A phenylalanine sits on a strand of the target, a DUF2513 domain-containing protein, presenting its ring to any partner that approaches. Around it lie more strand residues, a loop bearing serines, and the charged side chains of a short helical stretch. The binder modelled against this surface was a 63-residue minibinder built on two helices.

Target sequence: MKFNPEIARDILLDIEELHQHPESFVFSTSEKFNRAKKYDIDSISYHCDKLAEAGYIKWEPQYASDVLYIGFIGGITYDGHQFLETVRSEKIWRETKARTKKLGVVTINILSQIASNIISEMINGPK

Starting binder sequence: SAIREEMAKLRIAIAKTARIIGRIKAGGMTKKAKKEVEYYENIAMKLFNRLKRLEKLDAELNQ

The two are predicted to dock like this:
């Protein structure tokens, strides 16, 4: 499955709104999400996996035969919050997506670096 | 230990709850099925939160 930055950002924004520290956010269908309910559950679970691998969320899925039965999200990490703040702005997000599309290579680390570069350009001007 | 025995029971209960949810979902997500899934999701949440509290306690007692 191909990584989609839009799905990853929608999941983070939804977790920020829905997760009530220190309790876990629990889901087994897309309908538990707000923005992310429009995606199928396999896309949601895949992107939760990638966000967890990047260290952005605490994530404990229960799979059977490669199908998600239920997922537990313990919250957004410190690094996850920092990433979310860089991509929260619609202006920065739109430009981040445009630049990542031109590159053809999309990982969370590259996405984060591009978003940070855009912010630096807005503050300091282009190099 | 009694703590680790309870943790093992909770992991089994969480897995059973996940399988129940999976079977409901496989039968089709009617309005009734959505309510049943929400019921079992709440049970799973409580079991998982209790497991996380016990895992923290076990780690603290075995430092």
């Amino acid at each position: 499955m191909k990584f989609n930055p839009e799905i990853a950002r929608d999941i983070l924004l939804d977790i920020e709104e829905l997760h009530q520290h220190p309790e876990s956010f629990v889901f087994s269908t897309s309908e538990k999400f707000n923005r992310a309910k429009k995606y199928d559950i396999d896309s949601i679970s895949y992107h939760c996996d990638k966000l967890a691998e990047a260290g952005y969320i605490k994530w404990e899925p229960q799979y059977a035969s490669d199908v998600l039965y239920i997922g537990f999200i313990g919250g957004i990490t410190y690094d996850g919050h920092q990433f979310l703040e860089t991509v929260r702005s619609e202006k920065i997000w739109r430009e981040t997506k445009a630049r990542t599309k031109k590159l053809g290579v999309v990982t969370i680390n590259i996405l984060s670096q591009i978003a940070s570069n855009i912010i630096s350009e807005m503050i300091n001007g282009p190099k | 230990s009694a703590i680790r025995e309870e943790m093992a029971k909770l992991r089994i209960a969480i897995a059973k709850t996940a399988r129940i949810i999976g079977r409901i979902k496989a039968g089709g997500m009617t309005k009734k099925a959505k309510k049943e899934v929400e019921y079992y999701e709440n049970i799973a949440m409580k079991l998982f939160n209790r497991l996380k509290r016990l895992e923290k306690l076990d780690a603290e007692l075995n430092q």

That ring, the target's Phe72, met the binder's Ile14, Ala44 and Phe48. The binder's first helix also lay against the target's Gln62 and Tyr69, while its second ran past Glu23, Ser24, Val26 and Ser28. Every structure and every change in binding described here came from computation, and none was measured. A script chose the mutations, always in the binder, and applied them to the current lead, initially the starting sequence.

The first design was p.Ala18Tyr + p.Met45Ala. Ala18, in the first helix, had rested against the target's Gln62 and Tyr69, and Met45, in the second, against Val26. Binding was predicted to be far weaker, and no reliable bound arrangement emerged. A tyrosine may not have fitted where a methyl group had, while alanine probably fell short of Val26.

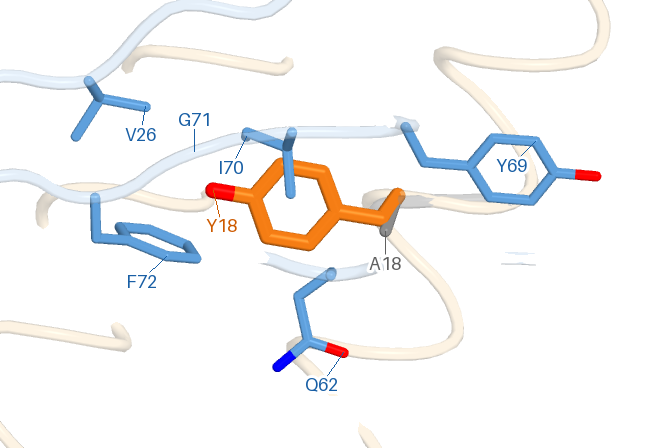
The p.Ala18Tyr change overlaid on the starting pose near target Gln62, Tyr69 and Phe72, with the old side chain gray, the new one orange and target residues blue. Each close-up shows one of several predicted models, with close polar atoms joined by dashes; the text goes by what most predictions agree on, which may be fewer bonds.

Next came p.Lys34Arg + p.Met45Phe, both in the second helix. Lys34 had no lasting contact with the target, and Met45 touched Val26. This design was predicted to bind more tightly and became the current lead. Arg34 formed a salt bridge with the target's Glu31, while Phe45 lay against both Val26 and Glu23. The broad ring plausibly covered more surface than methionine, though either mutation could have contributed.

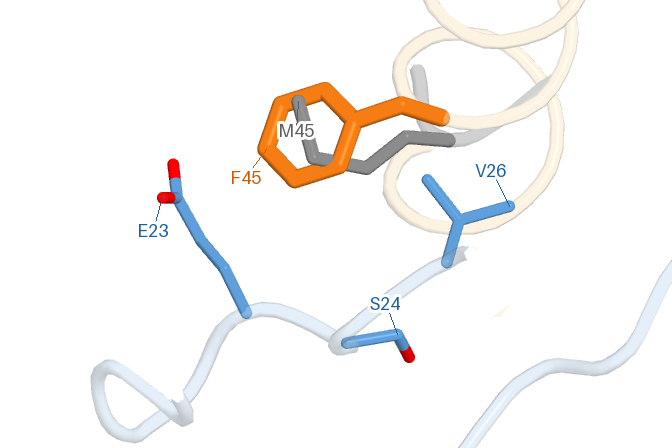
The p.Met45Phe change beside target Glu23, Ser24 and Val26.

In p.Arg19Asn + p.Glu41Asn + p.Phe45Glu, the new ring was exchanged along with Arg19, which leaned on the target's Tyr69, and Glu41, which hydrogen-bonded to the side chain and backbone of Ser28 and paired with Lys32. The design underperformed badly in silico, with no dependable placement on the target. Asparagine was shorter than either residue it replaced, and Glu45 would have brought a negative charge near the target's Glu23.

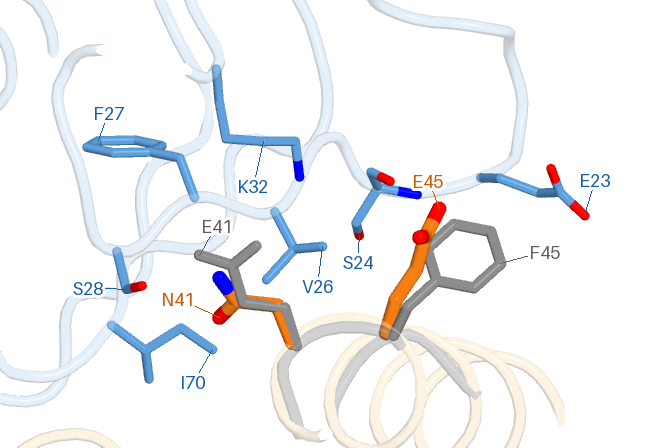
The p.Glu41Asn and p.Phe45Glu changes overlaid on the lead's pose near target Glu23, Val26, Ser28 and Lys32.

The pair p.Ala2Pro + p.Arg34Lys altered a residue with no steady target contact and the arginine that bridged to the target's Glu31. Predicted binding was essentially unchanged, so the current lead stayed. Neither Pro2 nor Lys34 engaged the target consistently. The bridge therefore seemed dispensable, pointing to Phe45 as the likelier source of the earlier gain.

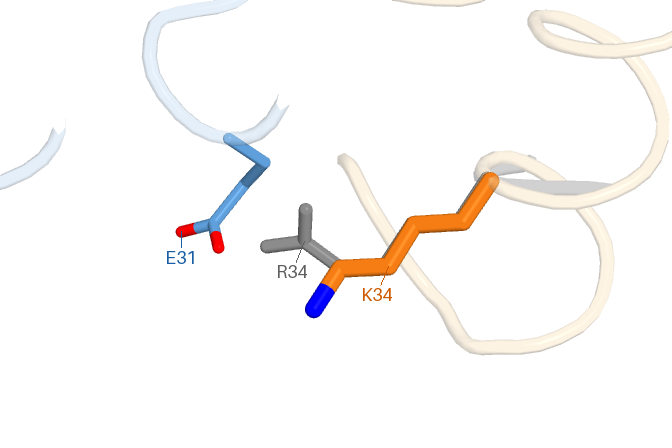
The p.Arg34Lys change beside target Glu31.

With p.Glu41Gln + p.Phe48Tyr, the partner of the target's Ser28 and Lys32 lost its charge, and a hydroxyl was added to the ring that contacted Ser24, Glu60 and Phe72. These mutations were predicted to impair binding severely, and the model could not settle on a complex. Glutamine cannot make a salt bridge, and tyrosine may have been too long for its slot. Their separate effects remained unknown.

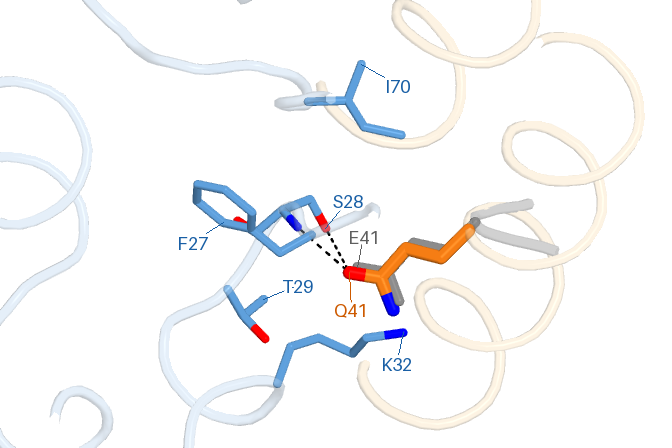
The p.Glu41Gln change near target Phe27, Ser28 and Lys32.

Another design combined p.Ala15Gln + p.Gly22Met + p.Arg34Asn. In the first helix, Ala15 grazed the target's Gln62 and Gly22 grazed Tyr69, while Arg34 paired with Glu31. It was predicted to bind much more weakly, and its position on the target was uncertain. Since the bridge had looked expendable, crowding was a likelier explanation, perhaps from a methionine placed where glycine had allowed a close approach.

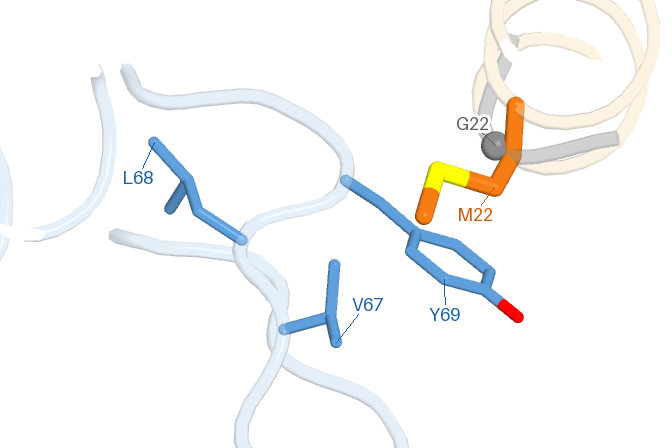
The p.Gly22Met change beside target Val67, Leu68 and Tyr69.

The mutations p.Tyr39Phe + p.Phe48His both fell in the second helix. Tyr39 made no regular target contact, whereas Phe48 sat against Ser24, Glu60 and Phe72. The result outperformed the current lead in silico and replaced it. His48 still touched the target's Phe72 but now hydrogen-bonded to Ser24 and Glu60, and Phe39 stayed out of the interface. A compact polar ring probably suited this partly polar spot, although it was never tested alone.

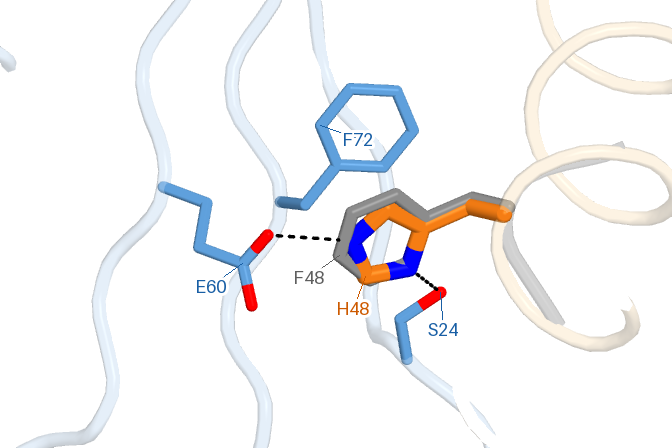
The p.Phe48His change among target Ser24, Glu60 and Phe72.

Then p.Ile14Pro + p.Glu41Pro + p.Ala44Glu replaced Ile14 and Ala44, both against the target's Phe72, and Glu41, the link to Ser28 and Lys32. Predicted binding fell steeply, leaving no credible docked structure. Prolines within helices break backbone hydrogen bonding, so both helices may have been distorted. Glu44 would also have pressed a charge toward a nonpolar ring.

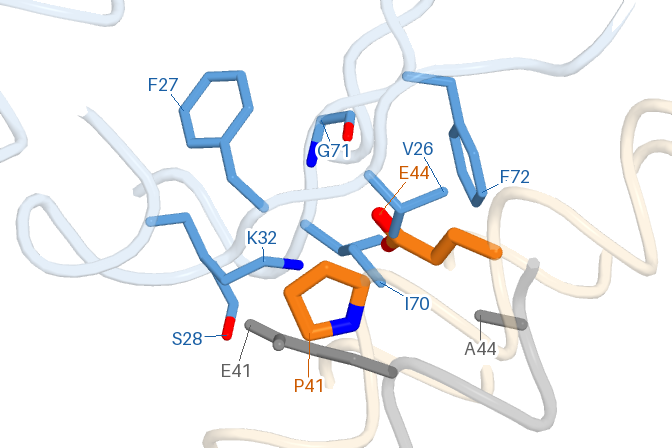
The p.Glu41Pro and p.Ala44Glu changes overlaid on the lead's pose near target Ser28, Lys32 and Phe72.

In p.Arg19Glu + p.Arg34Ala + p.Glu41Lys, the charge was reversed on the residues facing the target's Tyr69 and its Ser28 and Lys32. Arg34, which only brushed Glu31 in this model, was trimmed. The design was predicted to bind far more weakly. It adopted a different pose, in which none of the new residues held a steady contact. Repulsion between the binder's Lys41 and the target's Lys32 may have disfavored the original arrangement.

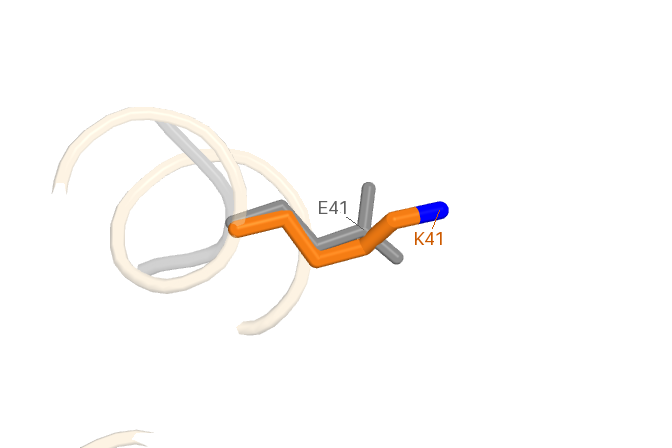
The p.Glu41Lys change with the old binder laid onto the new pose, no target residue being near enough to draw.

Position 18 came up again in p.Ala18Phe + p.Met29Val. Ala18 was tucked against the target's Gln62 and Tyr69, and Met29, in the loop between the helices, skimmed Thr29 of the target. The pair was predicted to impair binding greatly, and no trustworthy complex was found. As with tyrosine earlier, a large ring at 18 probably lacked room, though the loop mutation could not be excluded.

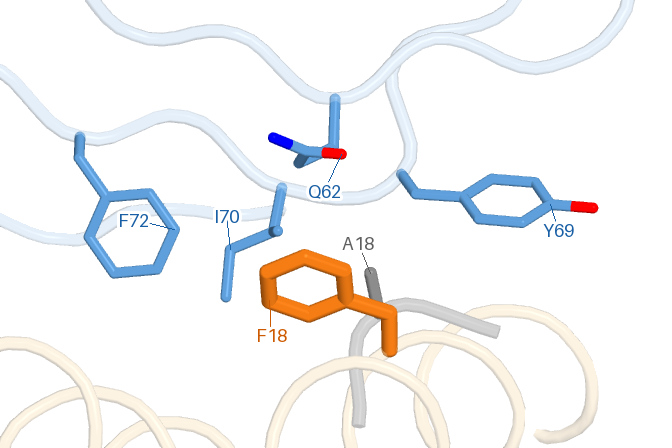
The p.Ala18Phe change near target Gln62, Tyr69, Ile70 and Phe72.

The design p.Ala2Pro + p.Arg4Glu + p.Ala15Trp changed only the first helix. Ala2 and Arg4 had no stable target contacts, and Ala15 just reached Gln62. It was predicted to improve binding and became the current lead, carrying all three mutations forward. Trp15 spread across the target's Gln62 and Tyr69, while Pro2 and Glu4 remained uninvolved. The indole was thus the probable contributor, covering surface that alanine had left open.

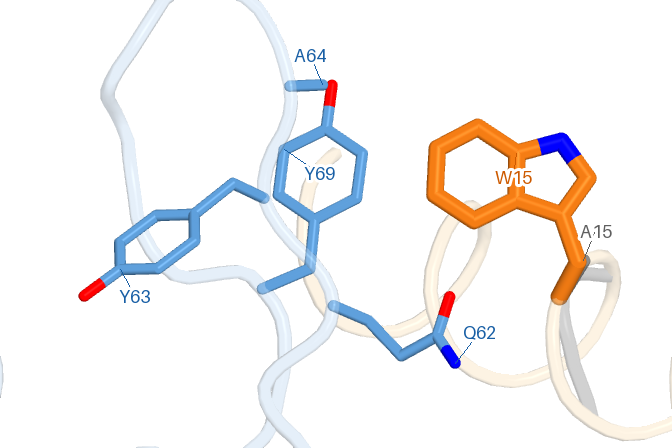
The p.Ala15Trp change beside target Gln62, Tyr63, Ala64 and Tyr69.

Both mutations in p.Arg34Lys + p.Glu41Asp preserved charge. Arg34 had paired with the target's Glu31, and Glu41 with Ser28 and Lys32. This design underperformed the current lead in silico. Lys34 kept the Glu31 bridge, but Asp41 retained only its hydrogen bond to the Ser28 side chain, and the binder's Asn49 lost one to Ser24. Lysine at 34 had been tolerated before, so aspartate was probably too short to reach Lys32 and the Ser28 backbone.

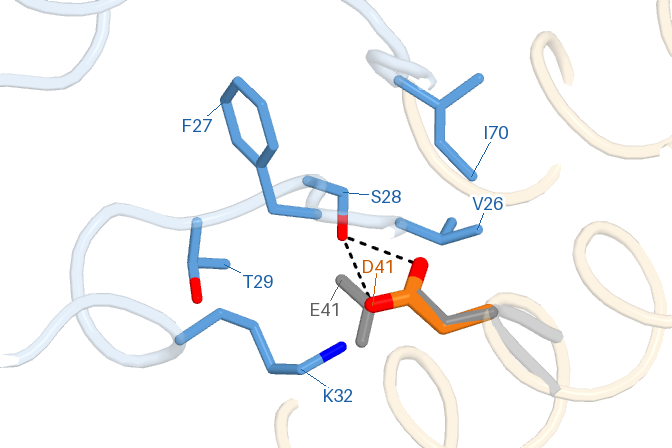
The p.Glu41Asp change near target Phe27, Ser28 and Lys32.

In p.Ile21His + p.Glu41Lys, the first-helix isoleucine that lay against the target's Ile70 was replaced along with the glutamate serving Ser28 and Lys32. Much weaker binding was predicted, without a convincing bound pose. Histidine likely made a poor substitute in a hydrophobic pairing, and lysine again set like charges against each other.

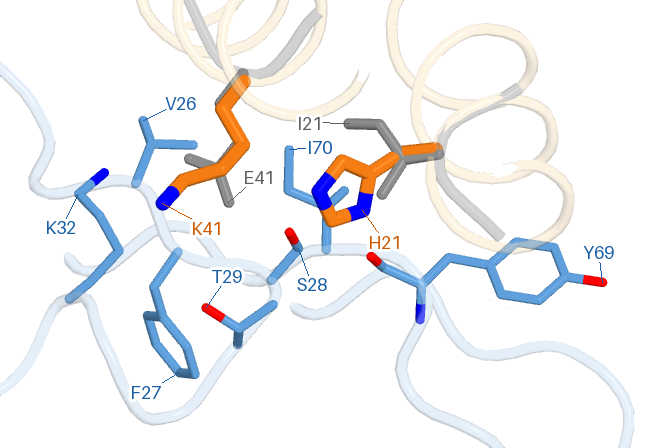
The p.Glu41Lys and p.Ile21His changes overlaid on the lead's pose near target Ser28, Lys32 and Ile70.

The pair p.Arg19Tyr + p.Ala44Ser altered the binder's contacts with the target's Tyr69 and Phe72, respectively. It underperformed by a wide margin in silico and could not be placed reliably. The contacts offered no clear explanation, though a rigid ring might not follow arginine's path along Tyr69, and a hydroxyl might sit poorly against Phe72.

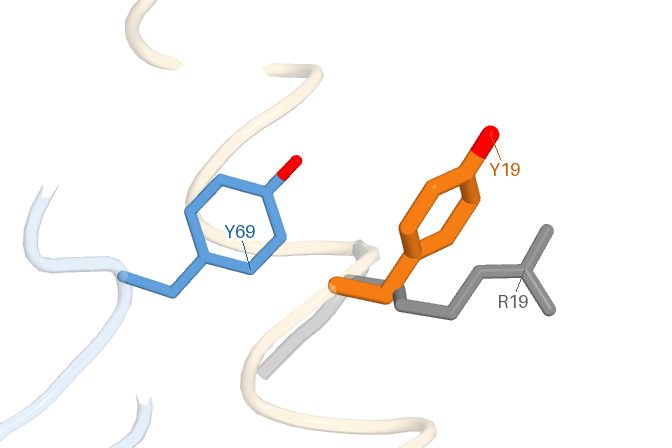
The p.Arg19Tyr change overlaid on the lead's pose beside target Tyr69.

With p.Ala18Asp + p.Ile21Ala, the mutations fell on first-helix residues touching the target's Gln62 and Tyr69, and its Ile70, respectively. The design was predicted to bind far more weakly, and no well-defined complex formed. Aspartate would have pushed a charge into a tight space, while alanine at 21 probably left a gap over Ile70.

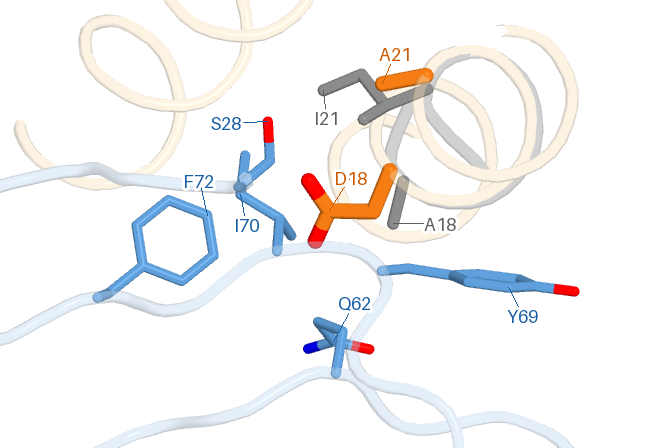
The p.Ala18Asp and p.Ile21Ala changes overlaid on the lead's pose near target Gln62, Tyr69 and Ile70.

The design p.Lys25Arg + p.Lys52Gln exchanged Lys25, which hydrogen-bonded to the target backbone at Ser28, Leu68 and Tyr69, and Lys52, which formed a salt bridge with Glu60. It was predicted to impair binding sharply. Arg25 kept the backbone bonds but no longer nestled against Ser28, and Gln52 bonded to Ser24 in place of Glu60. The binder's Trp15 and Ala18 parted from Gln62, and Ile21 from Ile70, although Ala18 gained contact with Ile70 and Glu41 packed against Lys32. The bulkier arginine may have shifted the first helix, and the lost bridge may also have mattered.

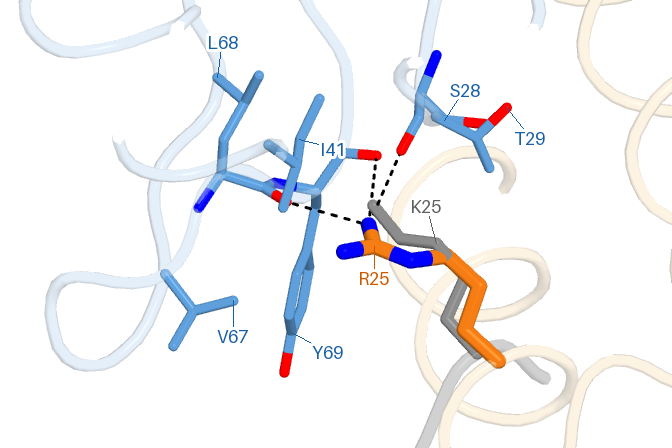
The p.Lys25Arg change near target Ser28, Leu68 and Tyr69.

The best design overall was therefore the one that introduced Trp15, carrying p.Ala2Pro + p.Arg4Glu + p.Ala15Trp + p.Lys34Arg + p.Tyr39Phe + p.Met45Phe + p.Phe48His relative to the start. It was predicted to bind far more tightly than the starting binder, with a confidently modelled interface.

Final binder sequence: SPIEEEMAKLRIAIWKTARIIGRIKAGGMTKKARKEVEFYENIAFKLHNRLKRLEKLDAELNQ

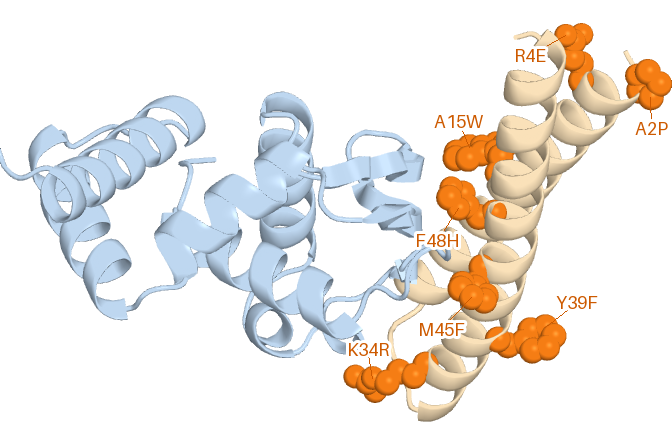
The whole final complex, with the target pale blue, the binder pale orange and side chains that differ from the start as orange spheres.

Along the binder's first helix, the predictions favored a broad aromatic at 15 over the target's Gln62 and Tyr69, with small residues at 18 and 22. They also favored keeping hydrophobic Ile14 and Ile21 against Phe72 and Ile70, Arg19 along Tyr69, and Lys25 bonded to the target backbone.

Along the second helix, they favored glutamate at 41, with the length and charge to serve both Ser28 and Lys32 of the target. Alanine suited position 44 beside Phe72, phenylalanine suited 45 over Glu23 and Val26, and histidine suited 48 between Ser24 and Glu60. Asn49 and Lys52 completed that polar group, while the bridge from 34 to Glu31 appeared optional.

Because mutations always came in combination, these preferences were inferences. The predictions argued against bulk or charge at 18, polar residues at 44, prolines in the middle of a helix, and any shortening, neutralizing or charge reversal of Glu41.